# Editing a minibinder against human MICAL1

The target is the calponin homology domain of human MICAL1, the NEDD9-interacting protein with calponin homology and LIM domains. Its site combines helical surfaces with neighbouring loops.

Target sequence: MGHHHHHHMGSAGTQEELLRWCQEQTAGYPGVHVSDLSSSWADGLALCALVYRLQPGLLEPSELQGLGALEATAWALKVAENELGITPVVSAQAVVAGSDPLGLIAYLSHFHSAFKSM

Starting minibinder, 67 residues: MPSKKRLIAIIKALKSDPEIRKVLGKEGIKKLFDKAIDEFYRENGHRKRRRLRRIFRAILAELIAEA

In silico complex, binder last:
Amino acid sequence: MGHHHHHHMGSAGTQEELLRWCQEQTAGYPGVHVSDLSSSWADGLALCALVYRLQPGLLEPSELQGLGALEATAWALKVAENELGITPVVSAQAVVAGSDPLGLIAYLSHFHSAFKSM
Amino acid sequence: MPSKKRLIAIIKALKSDPEIRKVLGKEGIKKLFDKAIDEFYRENGHRKRRRLRRIFRAILAELIAEA
């Protein structure tokens, strides 16, 4: 046991690990550059990339270029719920506005959990 | 999504997925839950009631104890 703040990847480092996982899963998708767990998600394309990565064939992130940020985000949340069973705990408006960063973090953690159990 | 359904979704997710609790920590869980409750009252026009607030605080306490 001992005095650890970063063993087993459990708590203090979990947001950093979640960000890294998101970067790995979205790397190489057109128009997507994840650098945080808030503003880099505002245009909805990173969420679309995650949905595609979990279930290739649902959509391609490039096919959503030309949609507004709210439309793309709302679509990604709806597809993840309907097709992958990932219940949205954050609204599309809050993602685009950056007004619920904890809700977005909770959602992405929930998405990560769903990905791992597939 | 109506704020009631989102509040229920947050409660279910926090109870069923321990990784969310770890990512947020005690303070993050409180802030997320308090924000969702405030949005519920704002959207539904309900006055904040002592009984409902007490119920939500009991749920929050259980979630934090499990975190």

The target's helices supply residues including Thr14, Gln15, Leu102, Ile105, Ala106, Ser109, His110 and Ser113, while its loops supply Thr87 through Ser91, Ser99 and Asp100. All structures and binding outcomes here are computed, and none has been measured.

## Round 1: valine 23 to methionine

Problem: Would ordering this edit give a better binder than the starting design?

Solution: No, a worse binder is predicted. Val23 rests against target Thr14 and Ser109, with a backbone hydrogen bond to Gln15. Methionine also reaches target Leu18 and Ile105, but that bond disappears, suggesting that the longer side chain disturbs a close fit. Valine stays.

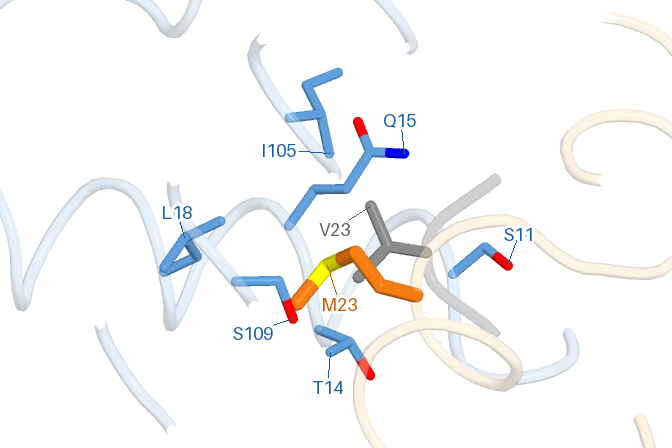
Valine 23 to methionine, with the old side chain gray, the new one orange, and target residues including Thr14, Gln15 and Leu18 blue. Each close-up shows one of several predicted models, with close polar atoms joined by dashes; the discussion ignores those that don't recur across predictions.

## Round 2: alanine 13 to arginine, leucine 32 to valine

Problem: How would this pair change the interaction with the target?

Solution: It would greatly weaken predicted binding. Ala13 lies against target His110, and Leu32 against target Leu102, but the variant cannot be placed reliably. Arginine may be too bulky or valine too short; neither is kept.

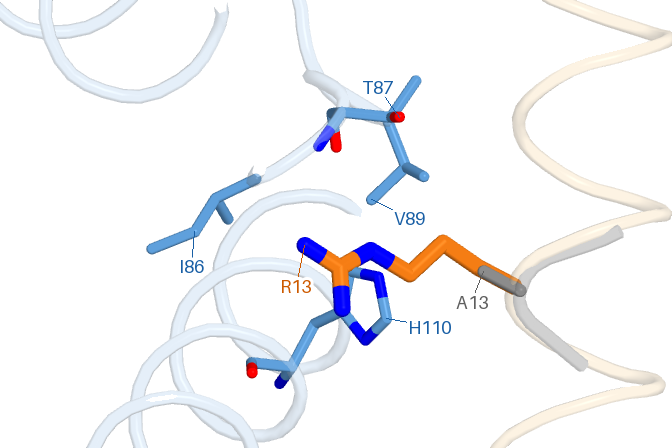
Alanine 13 to arginine, overlaid on the earlier pose near target Thr87, Val89 and His110.

## Round 3: methionine 1 to phenylalanine, arginine 6 to glutamine, alanine 13 to leucine, aspartate 17 to leucine

Problem: In which direction do these edits shift affinity?

Solution: Downward; predicted affinity drops. Phe1 spreads over the target loop from Pro88 to Ser91, Gln6 hydrogen-bonds to that loop's backbone, and Leu13 adds contact with target Val89 and Ala106. However, Leu17 cannot make aspartate's hydrogen bonds to target His110 and Ser113, and binder Lys35 loses its bond to target Ser99. These polar losses may outweigh the added packing and new salt bridges elsewhere. The set is dropped.

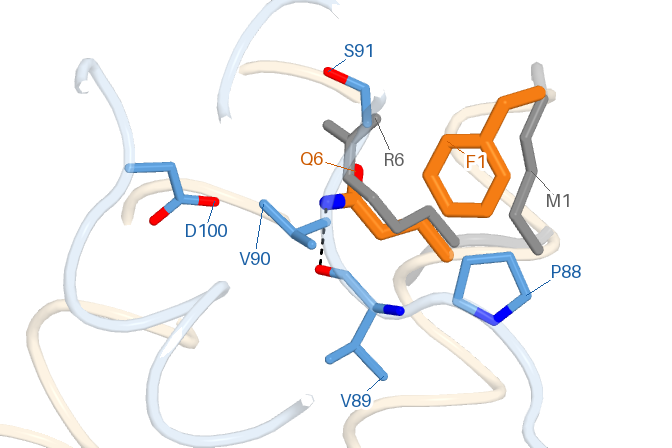
Arginine 6 to glutamine and methionine 1 to phenylalanine, beside target Pro88 through Ser91.

## Round 4: leucine 32 to histidine

Problem: If the running best acquires this edit, which way would binding move?

Solution: Sharply downward, the prediction says. Leu32 makes a hydrophobic contact with target Leu102, and with histidine no dependable binding arrangement emerges. A polar ring probably suits this greasy patch poorly, and leucine stays.

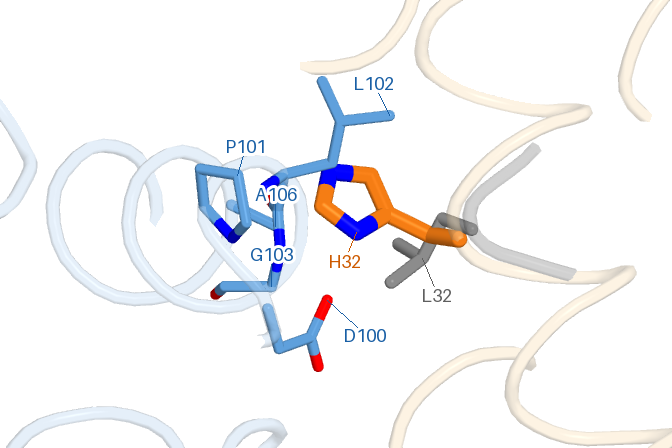
Leucine 32 to histidine, overlaid on the earlier pose near target Leu102 and Gly103.

## Round 5: methionine 1 to leucine, aspartate 17 to serine

Problem: Would ordering this pair give a better binder?

Solution: No, a worse one is expected. Position 1 only grazes the target either way. Ser17 merely brushes target Ser113, giving up aspartate's hydrogen bonds to it and His110. Losing the carboxylate is the likelier cause, though it is not tested alone. Both edits are dropped.

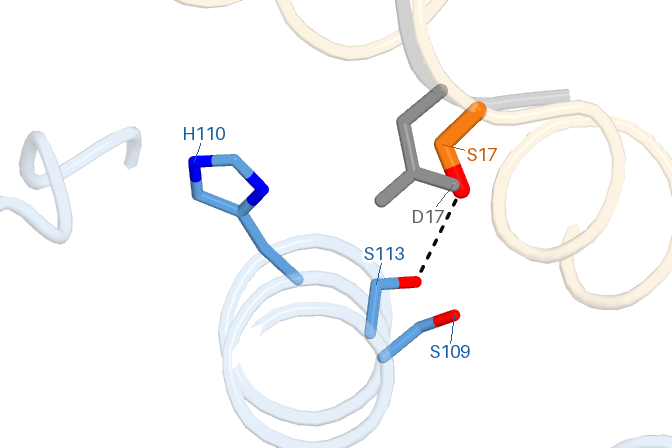
Aspartate 17 to serine, beside target Ser109, His110 and Ser113.

## Round 6: isoleucine 10 to tyrosine, glutamate 19 to histidine, lysine 22 to histidine, lysine 35 to asparagine

Problem: How would these edits change the interaction?

Solution: They are predicted to weaken it severely, leaving no trustworthy placement. Glu19 and Lys22 have little contact to lose, whereas Ile10 sits on target Val89 and Lys35 bonds to the backbone of target Ser99. That casts suspicion on positions 10 and 35 without isolating either. The starting design remains the running best.

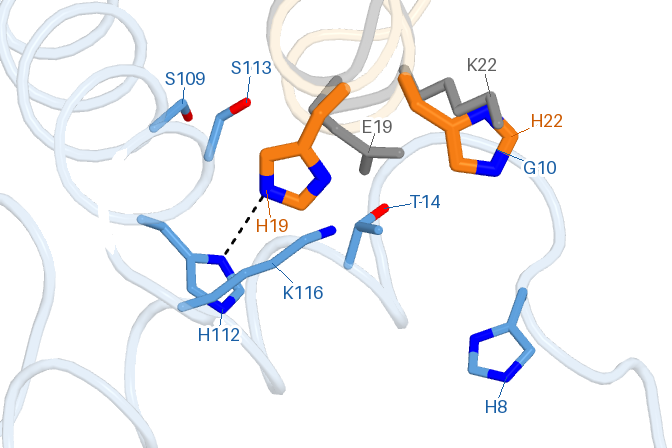
Glutamate 19 to histidine and lysine 22 to histidine, with target Thr14, Ser109 and His112.

## Round 7: glutamate 19 to tyrosine, lysine 22 to glutamate

Problem: In which direction does this pair shift affinity?

Solution: Upward; predicted affinity rises. Both original side chains only skim the target. Tyr19 now lies against target Thr14, Ser109 and His112, Glu22 settles on target Thr14, and binder Asp17 gains packing with target His110. The broad aromatic ring plausibly covers surface that glutamate leaves open, although the edits share the credit. Both enter the running best.

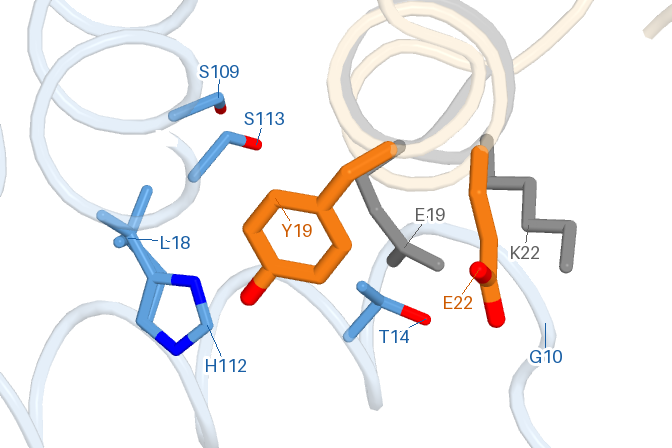
Glutamate 19 to tyrosine and lysine 22 to glutamate, with target Thr14, Ser109 and His112.

## Round 8: arginine 6 to asparagine

Problem: Supposing the running best acquires this edit, where would binding move?

Solution: Downward, according to the prediction. In the running best, Arg6 hydrogen-bonds to the backbone of target Val89 and forms a salt bridge with Asp100. Short, neutral asparagine does neither, and binder Met1, Asp17 and Leu32 also lose packing. Arginine's reach and charge appear to steady the wider interface, and it stays.

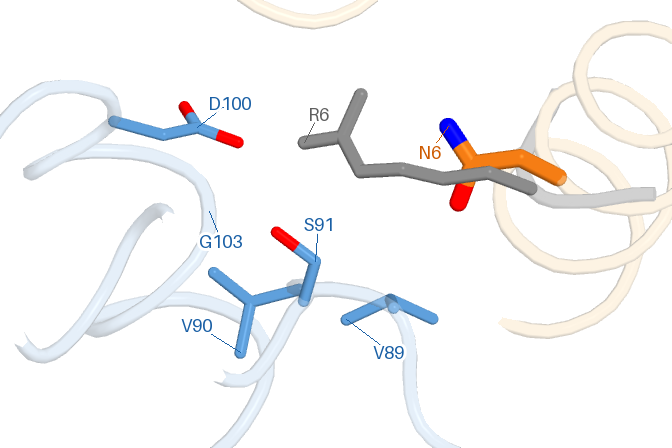
Arginine 6 to asparagine, near target Val89 and Asp100.

## Round 9: isoleucine 10 to tryptophan, glutamate 22 to asparagine, leucine 32 to valine, lysine 35 to arginine

Problem: Would ordering this combination give a better binder?

Solution: No, a far worse one is predicted. Trp10 makes broad contact, including a hydrogen bond to the backbone of target Thr87, and Arg35 pairs with target Asp100. Yet the binder shifts: position 32 moves from target Leu102 to Val89, and position 22 from target Thr14 to Gly13. Binder Arg6 loses its polar links, and Asp17 its bond to target His110. Tryptophan's bulk may force this rearrangement, but the other edits could contribute. None is kept.

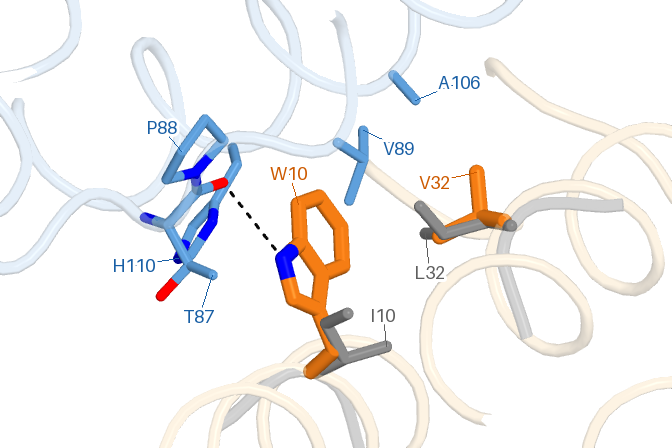
Isoleucine 10 to tryptophan and leucine 32 to valine, with the old binder overlaid on the new pose near target Thr87, Val89 and His110.

## Round 10: leucine 32 to isoleucine, lysine 35 to leucine

Problem: How would this pair alter the interaction?

Solution: It would weaken modelled binding greatly. Ile32 still meets target Leu102, but Leu35 has no lasting contact, abandoning target Ser99 and Asp100. Losing lysine's amino group is the visible explanation, though isoleucine's different branching may also matter. The running best stands.

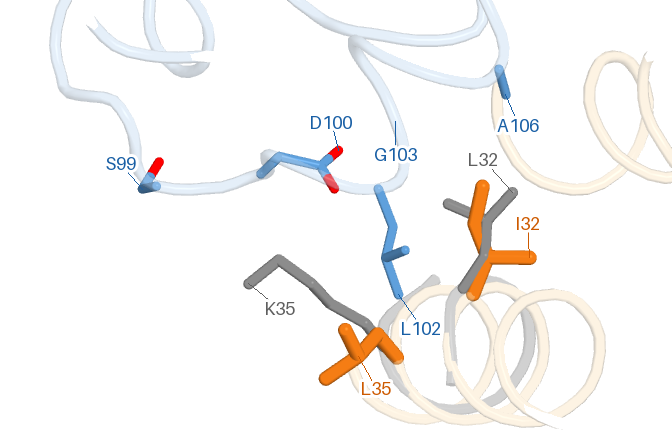
Leucine 32 to isoleucine and lysine 35 to leucine, near target Ser99, Asp100 and Leu102.

## Round 11: arginine 6 to glutamine, tyrosine 19 to phenylalanine

Problem: Which way do these edits shift affinity?

Solution: Steeply downward in the prediction, with no credible docked arrangement. Glutamine lacks the charge that pairs Arg6 with target Asp100, echoing round 8. Phenylalanine removes the hydroxyl from Tyr19, at a cost that cannot be separated here. Both edits are dropped.

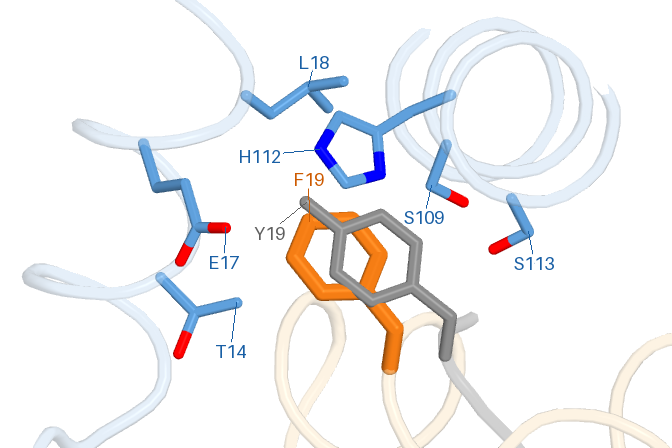
Tyrosine 19 to phenylalanine, with target Thr14, Ser109 and His112.

## Round 12: alanine 13 to valine, isoleucine 20 to valine, glutamate 22 to arginine, glycine 28 to alanine

Problem: If the running best takes on these edits, which way would binding move?

Solution: Upward, by the computed estimate. Val13 nestles against target Thr87, Val89 and His110, where alanine hardly reaches, and Ala28 makes firmer contact than glycine with target Leu102. Val20 preserves the contacts with target Ala106, Ser109 and His110, while Arg22 loosens contact with target Thr14. Small hydrophobic additions probably fill gaps, and alanine may stabilize the binder's third helix. All four edits are carried forward, their separate contributions unknown.

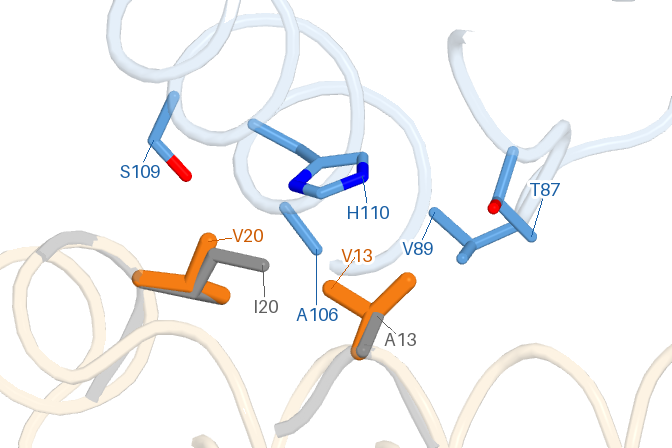
Isoleucine 20 to valine and alanine 13 to valine, beside target Val89, Ala106 and His110.

## Round 13: arginine 6 to aspartate, tyrosine 19 to histidine, leucine 24 to valine, leucine 32 to glutamine

Problem: Would ordering this set improve on the running best?

Solution: No, a much worse binder is expected, and its placement is uncertain. Asp6 could repel target Asp100, and Gln32 offers target Leu102 a polar partner. The smaller His19 and Val24 may also lose packing against target His112 and Ile105, respectively. Any of these could hurt, and none is kept.

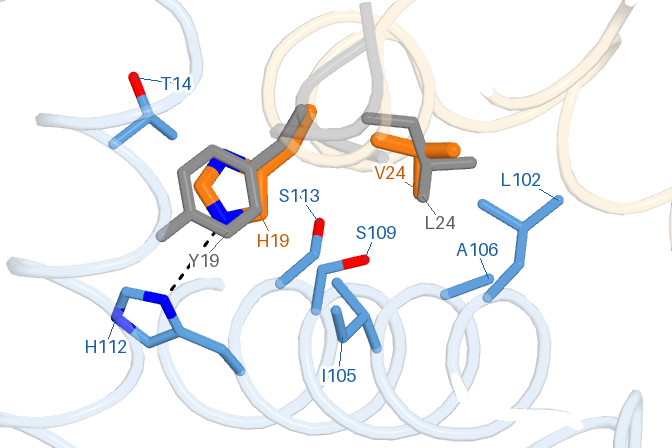
Tyrosine 19 to histidine and leucine 24 to valine, with target Ile105, Ser109 and His112.

## Round 14: lysine 35 to phenylalanine

Problem: How would this edit change the interaction?

Solution: It is predicted to weaken it. Phenylalanine leans against target Asp100 but cannot donate lysine's hydrogen bond to the backbone of target Ser99. A nonpolar ring seems poorly matched to this acidic loop, and lysine stays.

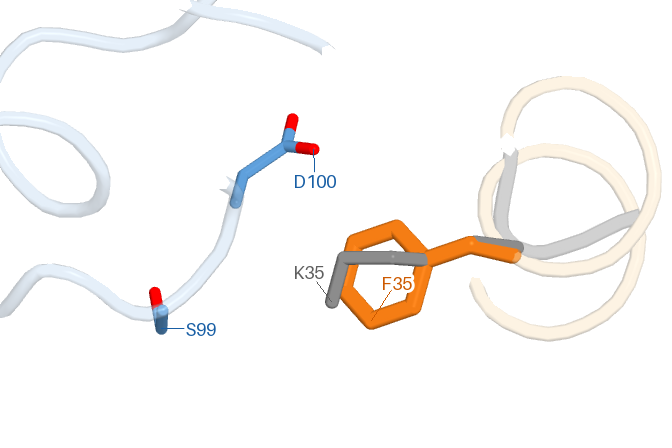
Lysine 35 to phenylalanine, beside target Ser99 and Asp100.

## Round 15: glycine 45 to proline

Problem: In which direction does this edit shift affinity?

Solution: Upward; computed affinity rises. Position 45 lies in a binder loop with no persistent target contact before or after, so contacts do not explain the gain. Proline might stiffen the loop, but that is conjecture. The edit joins the running best.

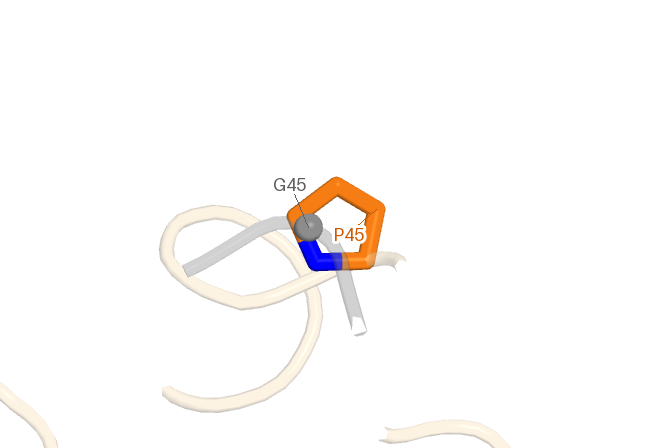
Glycine 45 to proline, with no target residue near enough to draw.

## Round 16: lysine 26 to glutamate, lysine 31 to arginine

Problem: Were the running best to acquire this pair, where would binding move?

Solution: Downward, as modelled. Lys31 rests on target Leu102, which Arg31 only grazes, and binder Lys35 loses its current salt bridge with target Asp100. Those losses may explain the drop, although reversing the charge at position 26, off the interface, could act indirectly. Neither edit is kept.

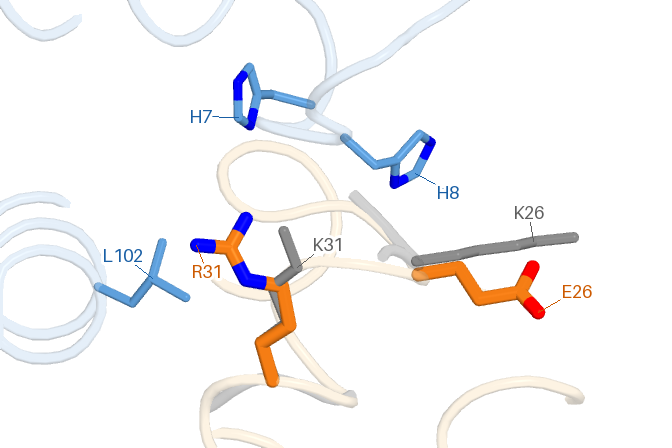
Lysine 31 to arginine and lysine 26 to glutamate, with target His7, His8 and Leu102.

## The resulting design

The overall best comes from round 15 and is predicted to bind far better than the start, with a confidently modelled interface. It carries alanine 13 to valine, glutamate 19 to tyrosine, isoleucine 20 to valine, lysine 22 to arginine, glycine 28 to alanine and glycine 45 to proline.

Final sequence: MPSKKRLIAIIKVLKSDPYVRRVLGKEAIKKLFDKAIDEFYRENPHRKRRRLRRIFRAILAELIAEA

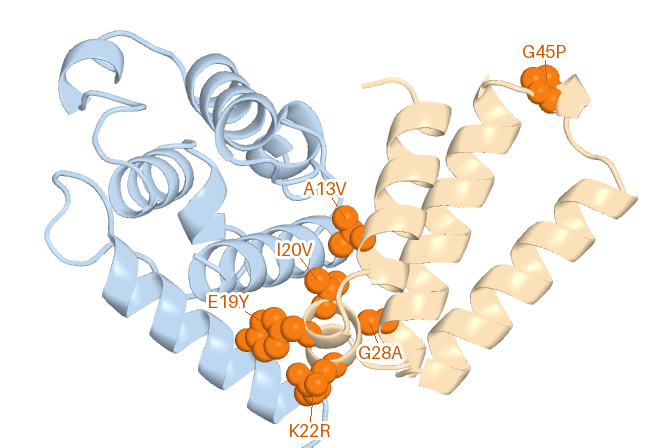
The whole final complex, target pale blue and binder pale orange, with side chains that differ from the start as orange spheres.

## What this target wants from a binder

The predictions favor long, positive side chains facing the target's loops: binder Arg6 and Lys35 both pair with target Asp100 and bond to the backbones of target Val89 and Ser99, respectively. They also favor keeping binder Asp17, whose carboxylate suits target His110 and Ser113.

Between these polar anchors, they favor modest hydrophobic side chains. Binder Ile10 and Val13 cover target Val89; binder Val20, Val23 and Leu24 line the target helix bearing Ile105 and Ser109; and binder Ala28 and Leu32, together with Lys31, surround target Leu102. The favored design also has aromatic Tyr19 beside target His112 and Pro45 away from the interface.

The predictions argue against removing the charge at binder positions 6 and 35, placing a polar residue at 32, or lengthening 23 to methionine. Large side chains at 10 and 13 also look risky, though they appear only alongside other edits. Variants that gain packing while losing established hydrogen bonds are repeatedly predicted to bind worse.